# Reading a minibinder for COMM domain containing 4, mutation by mutation

The target is COMM domain containing 4, from jawed vertebrates.

Target sequence: RFRFCGDLDCPDWVLAEISTLAKISSVKLKLICAQVLRDLLGEAIEYDKILKLTSDAKLESGDVKATIAVLGFILSSAAKHNVDSESLSSELQQLGLPKELKQAQALMNTLL

Starting binder: PPPMSPKTALVLAVFLASAPLIIPALQRLRKARRMERDGDDDGEEGRRRARRLRREARRLLRKALKLLDAV

Structure prediction before any mutation:
């Protein structure tokens, strides 16, 4: 029962993928996040680049694709349901994402 | 459950904290797509508005990319 899910339960696959984010290195996650944004811009996702630069992690191409999908789902679903960023951060924290989300949001607001 | 590394948590938090840029951009893209699909038959004003919405959405998304690169 989450507003970003349209007042429905969070899908099980989303919960599962959120729990795997802890396994991703900061370098790999930054690359994946950049590719999510490029996909939203209409650009092709460079899976081989991500896999080549992260070969030292125990992640397969399926894991990279799933991580891209969950991050894209979160943002697209929030946009579809008109959920603002503060509400989204609170709901993601309930789903197990780090509480530092609100702190990072405040810092980013000073930079925007 | 294993704790997320502080650096990974920071990257994720910054990416999701960019939602004030990304969510409005996606809403503009959805509106632009709707205007092109449902637009009136002489369509030039609808096409002009759709192009403006896409341009604004791309600007917001590129700004989000720039912020992510700073992490």
């Amino acid at each position: 029962r989450f507003r970003f899910c349209g007042d429905l339960d969070c899908p099980d696959w989303v919960l599962a993928e959120i729990s795997t984010l802890a396994k991703i290195s900061s370098v790999k996650l930054k690359l994946i996040c950049a590719q999510v944004l490029r996909d939203l811009l209409g650009e092709a996702i460079e899976y081989d680049k991500i896999l080549k630069l992260t070969s030292d992690a125990k992640l397969e191409s399926g894991d990279v694709k799933a991580t891209i999908a969950v991050l894209g789902f979160i943002l697209s679903s929030a946009a579809k349901h008109n959920v603002d960023s503060e509400s989204l951060s609170s709901e993601l924290q309930q789903l197990g994402l780090p509480k530092e989300l609100k702190q990072a949001q405040a810092l980013m607001n000073t930079l925007l | 459950p294993p704790p997320m590394s502080p650096k990974t948590a920071l990257v994720l938090a910054v990416f999701l904290a960019s939602a004030p840029l990304i969510i409005p951009a996606l809403q503009r893209l959805r509106k632009a797509r709707r205007m092109e699909r449902d637009g009136d038959d002489d369509g030039e004003e609808g096409r002009r508005r759709a192009r403006r919405l896409r341009r604004e959405a791309r600007r917001l998304l590129r700004k989000a990319l720039k912020l992510l690169d700073a992490v």

Every structure and binding verdict here comes from computation rather than experiment.

## 1. Binder positions 17 and 30

A17 lies against target A104, Q105 and M108, and R30 against target K80. Do A to H at position 17 and R to W at position 30 weaken or strengthen predicted binding?

They weaken it. H17 hydrogen-bonds to Q105 but leaves A104 and M108, while W30 adds target A79. Histidine may crowd its site, though either mutation could be responsible.

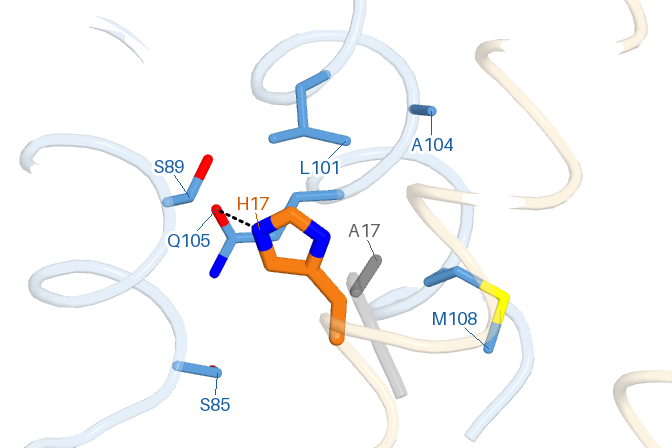
Position 17, A to H, near A104, Q105 and M108, with the old side chain gray, the new one orange and target residues blue. In every panel, a dashed line is a polar contact in that particular model; only those that persist from model to model count as bonds in the text.

## 2. Binder position 14

V14 rests on target M108. Is modelled binding tighter or looser after V to A at position 14?

Neither, really, so the incumbent, the best design so far, stays. Alanine still reaches M108, which may be enough in this setting.

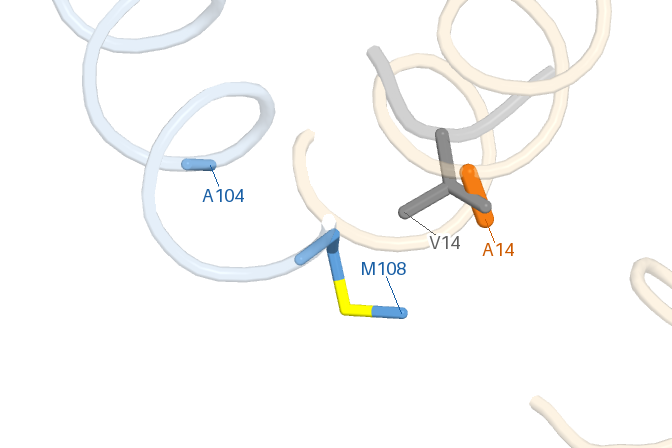
Position 14, V to A, with target A104 and M108.

## 3. Binder position 21

The binder's L21 meets target L112. True or false: with L to A at position 21, the mutant is predicted to outperform the incumbent.

False, it underperforms. Alanine makes no lasting target contact, probably because it is too short to replace the hydrophobic pairing of leucines.

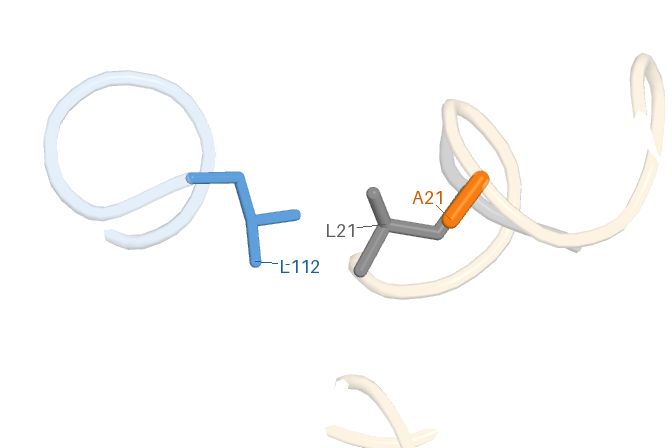
Position 21, L to A, with target L112.

## 4. Binder position 12

L12 sits against target L21 and L97. Is L to F at position 12 expected to make binding worse?

Yes, worse. The ring keeps L21 and trades L97 for target L29 and L101, while binder M4 and F15 lose some contact. Its bulk may disturb the surrounding fit.

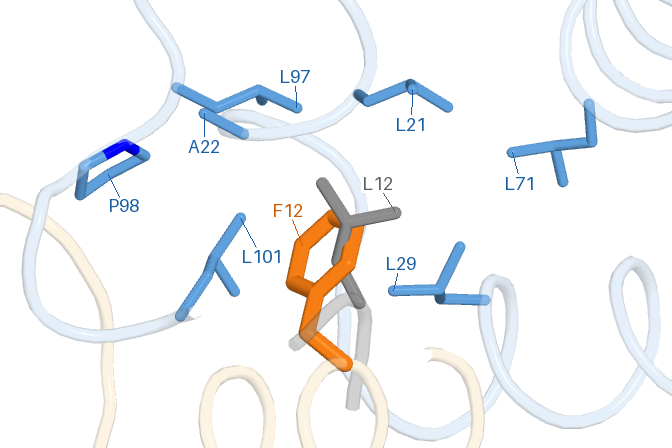
Position 12, L to F, among target L21, L29, L97 and L101.

## 5. Binder position 19

A19 touches target S85. Does A to K at position 19 weaken or strengthen computed binding?

Neither; it holds steady, and the incumbent stays. Lysine leaves S85 and only grazes target N109 and L112. Its flexible chain may let the charge escape toward water.

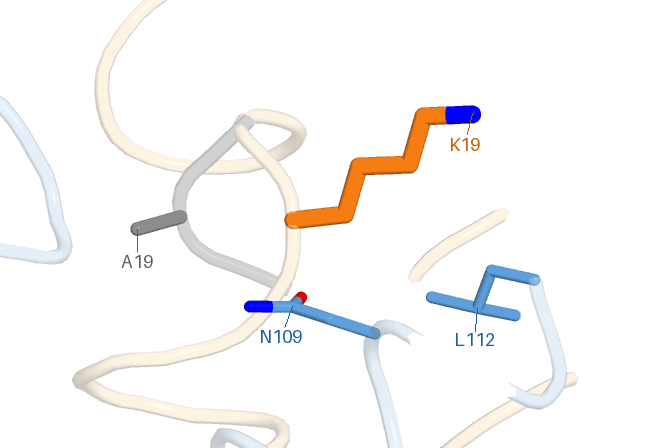
Position 19, A to K, near target N109 and L112, with the old binder overlaid on the new pose.

## 6. Binder position 58

R58, in the second helix, leans on target L41. Is predicted binding tighter or looser after R to Y at position 58?

About the same, so arginine stays. Tyrosine also meets L41, suggesting that a ring and arginine's carbon chain cover it comparably.

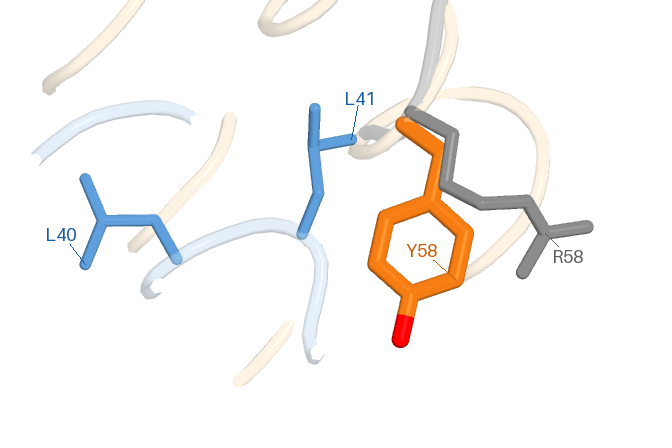
Position 58, R to Y, beside target L40 and L41.

## 7. Binder position 4

M4, in the opening loop, contacts target L21, A22 and P98. True or false: M to F at position 4 beats the incumbent in modelled binding.

True, and this mutant becomes the incumbent. Phenylalanine keeps those partners and adds target L97, while binder P20 gains target Q105. A broad ring probably fills this hydrophobic patch more fully.

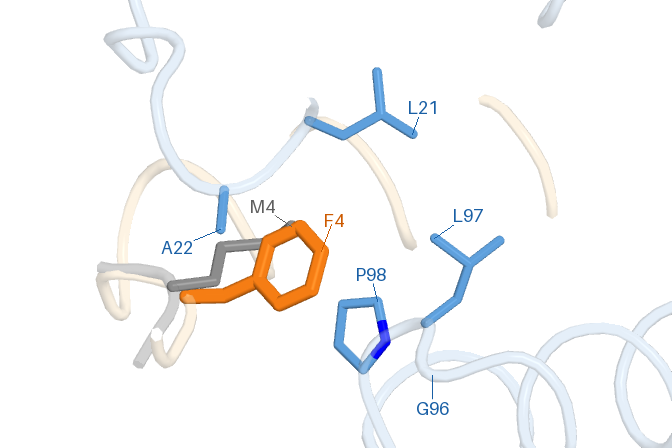
Position 4, M to F, with target L21, A22, L97 and P98.

## 8. Binder position 15

F15, in the first helix, nestles among target C33, V36, L37, L71 and L75. Is the mutant with F to Q at position 15 predicted to bind worse?

Yes. Of those partners, glutamine keeps only C33. A smaller, polar side chain likely leaves this greasy pocket underfilled.

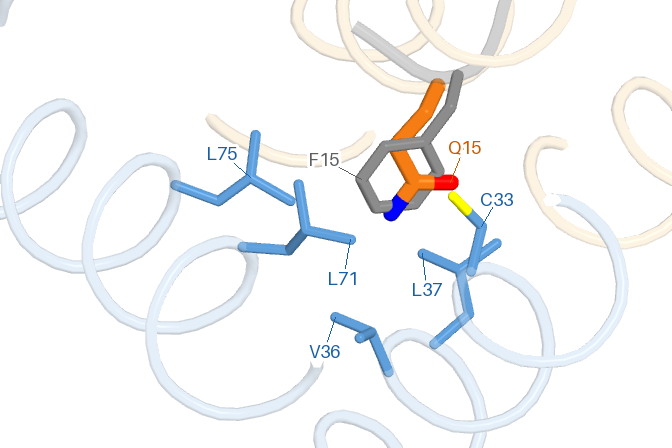
Position 15, F to Q, among target C33, V36, L37, L71 and L75.

## 9. Binder position 4

F4 spans target L21, A22, L97 and P98. Does F to L at position 4 weaken or strengthen expected binding?

It weakens it. Leucine misses L97, as methionine did, suggesting that hydrophobic character needs the ring's reach to work best here.

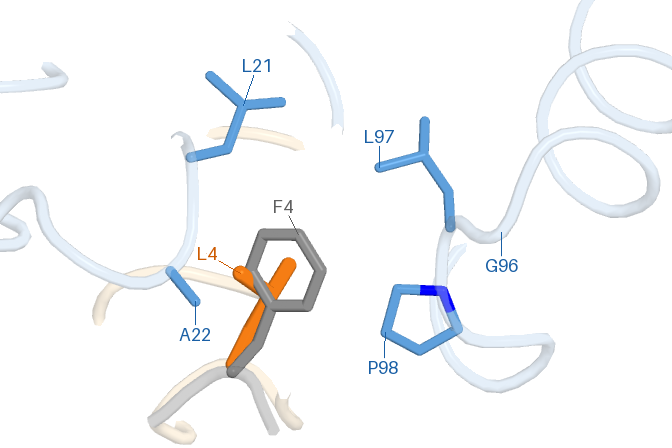
Position 4, F to L, with target L21, A22, L97 and P98.

## 10. Binder position 4

F4 still covers that same patch. Is computed binding tighter or looser after F to P at position 4?

Looser. Proline retains only target A22. Its ring closes onto the backbone and probably cannot extend across the patch.

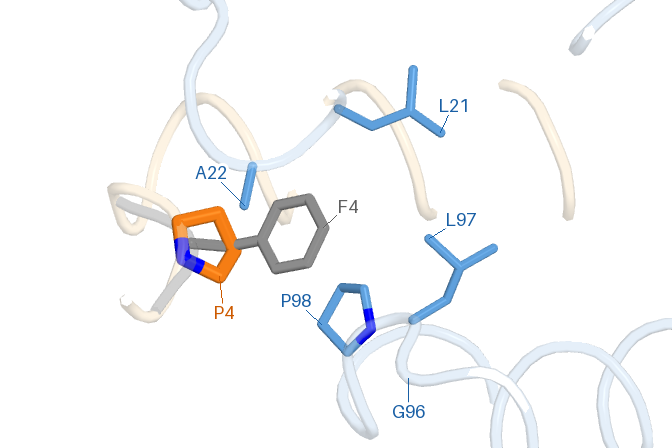
Position 4, F to P, with target L21, A22, L97 and P98.

## 11. Binder positions 8 and 22

T8 hydrogen-bonds to the backbone of target I24 and S26, and I22 lies against target L37 and L75. True or false: T to N at position 8 with I to R at position 22 improves predicted binding.

False, it falls far below the incumbent's. N8 preserves the hydrogen bonds and adds target L29, but R22 loses L37 and merely skims target L40 and L75. A charge among leucines is the likelier culprit, though neither mutation is tested alone.

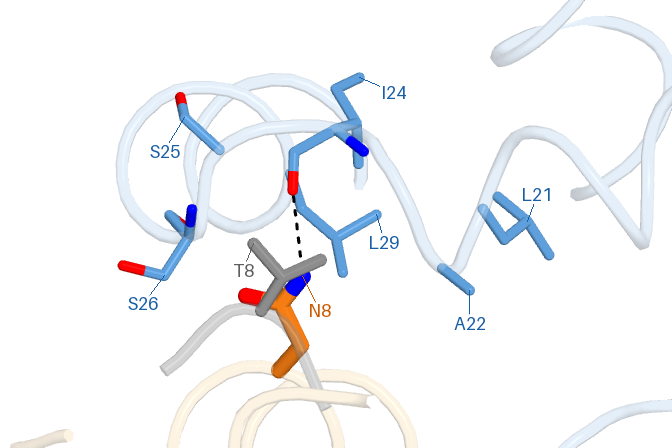
Position 8, T to N, near target I24, S26 and L29.

## 12. Binder positions 7 and 67

K7 only brushes target S26, and L67 rests on target M108. Do K to E at position 7 and L to I at position 67 make modelled binding worse?

No, better, and both are carried forward. E7 and I67 have the same partners as their predecessors, so contacts do not explain the gain, and neither mutation can claim it alone.

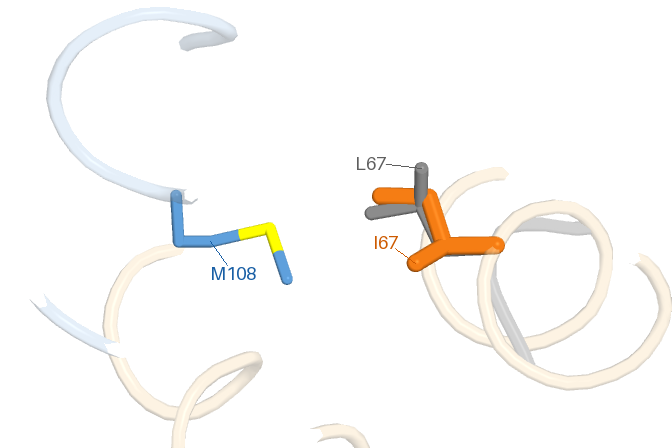
Position 67, L to I, beside target M108.

## 13. Binder position 14

In the current incumbent, V14 lightly touches target A104 and M108. Does V to A at position 14 now weaken or strengthen predicted binding?

It weakens it. This time alanine has no stable target contact, and binder L12 loses target L21. The earlier tie suggests that valine's value depends on the rest of the binder.

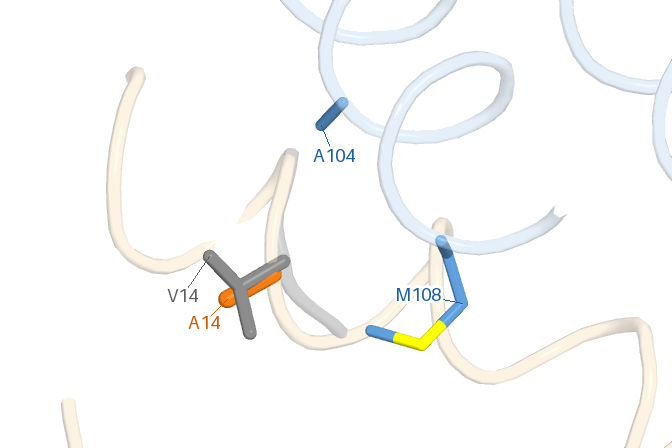
Position 14, V to A, with target A104 and M108.

## 14. Binder position 64

A64 sits against target L37. Is expected binding tighter or looser after A to K at position 64?

Much looser. Lysine abandons L37 for target L112. Binder R58 gains a salt bridge to target E43, but binder T8 loses its hydrogen bond to target S26. The long, charged chain probably cannot fit where alanine does and shifts the binder.

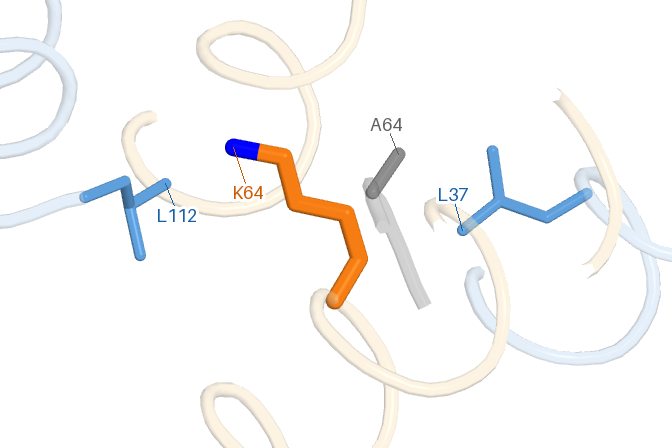
Position 64, A to K, with target L37 and L112.

## 15. Binder position 13

A13 contacts target E100 and L101. True or false: A to F at position 13 outperforms the incumbent in computed binding.

False, it underperforms. The ring adds target A104, but binder L21 loses target L112 and binder L65 loses target R38. It may be too bulky for the helix to settle closely.

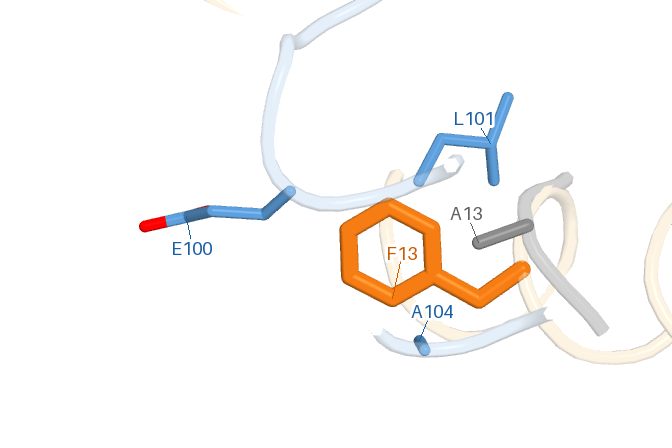
Position 13, A to F, with target E100, L101 and A104.

## 16. Binder position 2

P2 just grazes target A22. Is the mutant with P to A at position 2 predicted to bind worse?

No, about equally, and proline stays. Alanine's contact is just as faint, so this end of the loop probably contributes little.

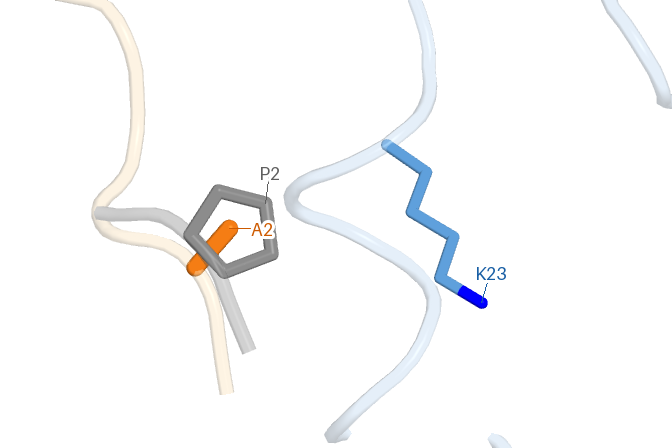
Position 2, P to A, near target K23.

## 17. Binder positions 22 and 69

I22 meets target L37 and L75, and the backbone of D69 hydrogen-bonds to target K30. Do I to L at position 22 and D to L at position 69 weaken or strengthen modelled binding?

They weaken it. Both positions keep their contacts, although binder A64 loses L37. The altered branching at 22 or the lost negative charge near K30 might matter, but the two cannot be separated.

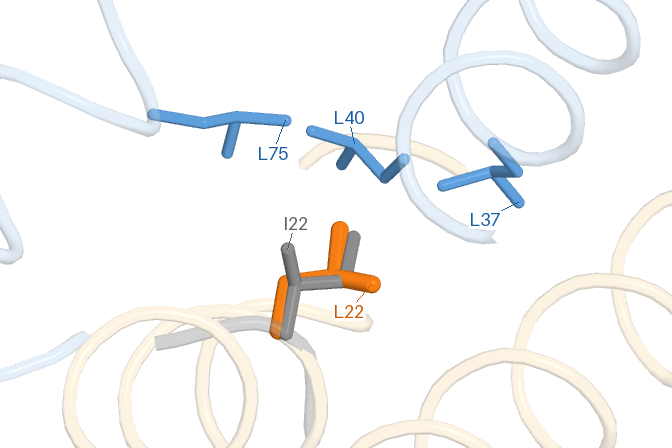
Position 22, I to L, among target L37, L40 and L75.

## 18. Binder position 13

A13 still lies against target E100 and L101. Is predicted binding tighter or looser after A to T at position 13?

Tighter, making this mutant the incumbent. Threonine keeps only L101, and binder Q27 loses a hydrogen bond to the backbone of target A79, so contacts offer no clear explanation. Modest extra bulk may fit where phenylalanine is too much.

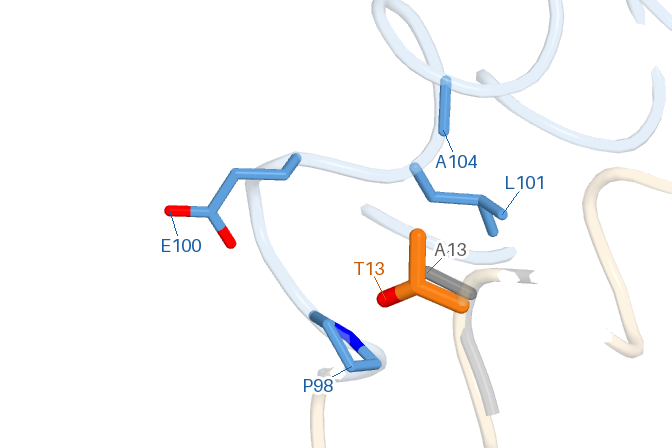
Position 13, A to T, near target P98, E100, L101 and A104.

## 19. Binder position 18

S18 makes only glancing contact with target M108. True or false: S to W at position 18 is expected to bind better than the incumbent.

False, it does far worse. Tryptophan settles against M108, but binder I67 loses that partner, binder A17 loses target Q105 and binder A64 loses target L37. The large ring likely displaces its neighbours, a cost that new hydrogen bonds elsewhere do not offset.

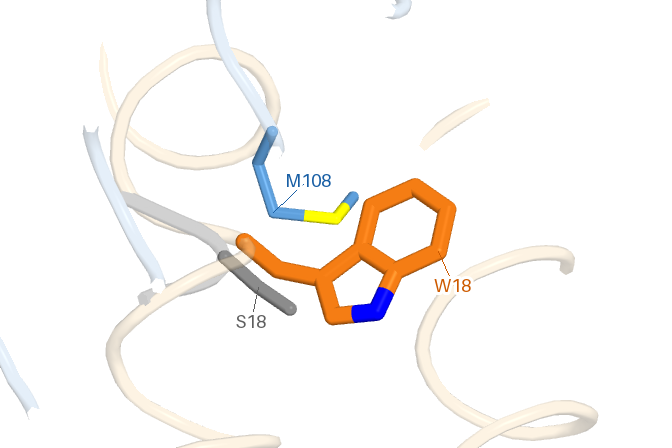
Position 18, S to W, beside target M108.

## Which design comes out best?

The mutant from trial 18 does, with far better predicted binding than the start and a confidently modelled interface. It carries M to F at position 4, K to E at position 7, A to T at position 13 and L to I at position 67.

Final binder: PPPFSPETALVLTVFLASAPLIIPALQRLRKARRMERDGDDDGEEGRRRARRLRREARRLLRKALKILDAV

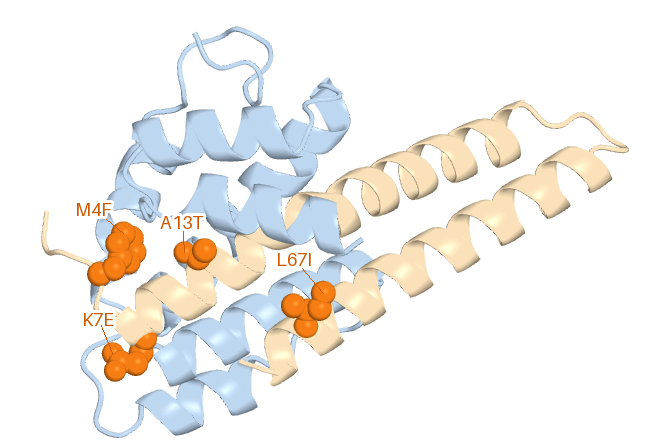
The final complex, with the target pale blue, the binder pale orange and side chains that differ from the start as orange spheres.

## What does this target want from a binder?

The predictions favor well-fitted hydrophobic side chains. Phenylalanine suits binder position 4, over target L21, A22, L97 and P98, and position 15, in the pocket around target V36, L71 and L75. Leucine is preferred to phenylalanine at 12 and to alanine at 21. Threonine does best of those tried at 13, and valine is the safer choice at 14. I22 against target L37 and L75 looks worth keeping, and E7 and I67 are favored as a pair.

Binder L16, I23, L26, L61, L65 and L68 extend the modelled hydrophobic face, while T8 and Q27 supply hydrogen bonds, though none is tested alone. Positions 2, 19 and 58 tolerate the substitutions tried.

The predictions favor keeping positions 18 and 64 small, and possibly 17. They argue against a large ring at 13, glutamine at 15, and long charged chains facing target L37. An added contact does not reliably help when neighbouring residues lose theirs.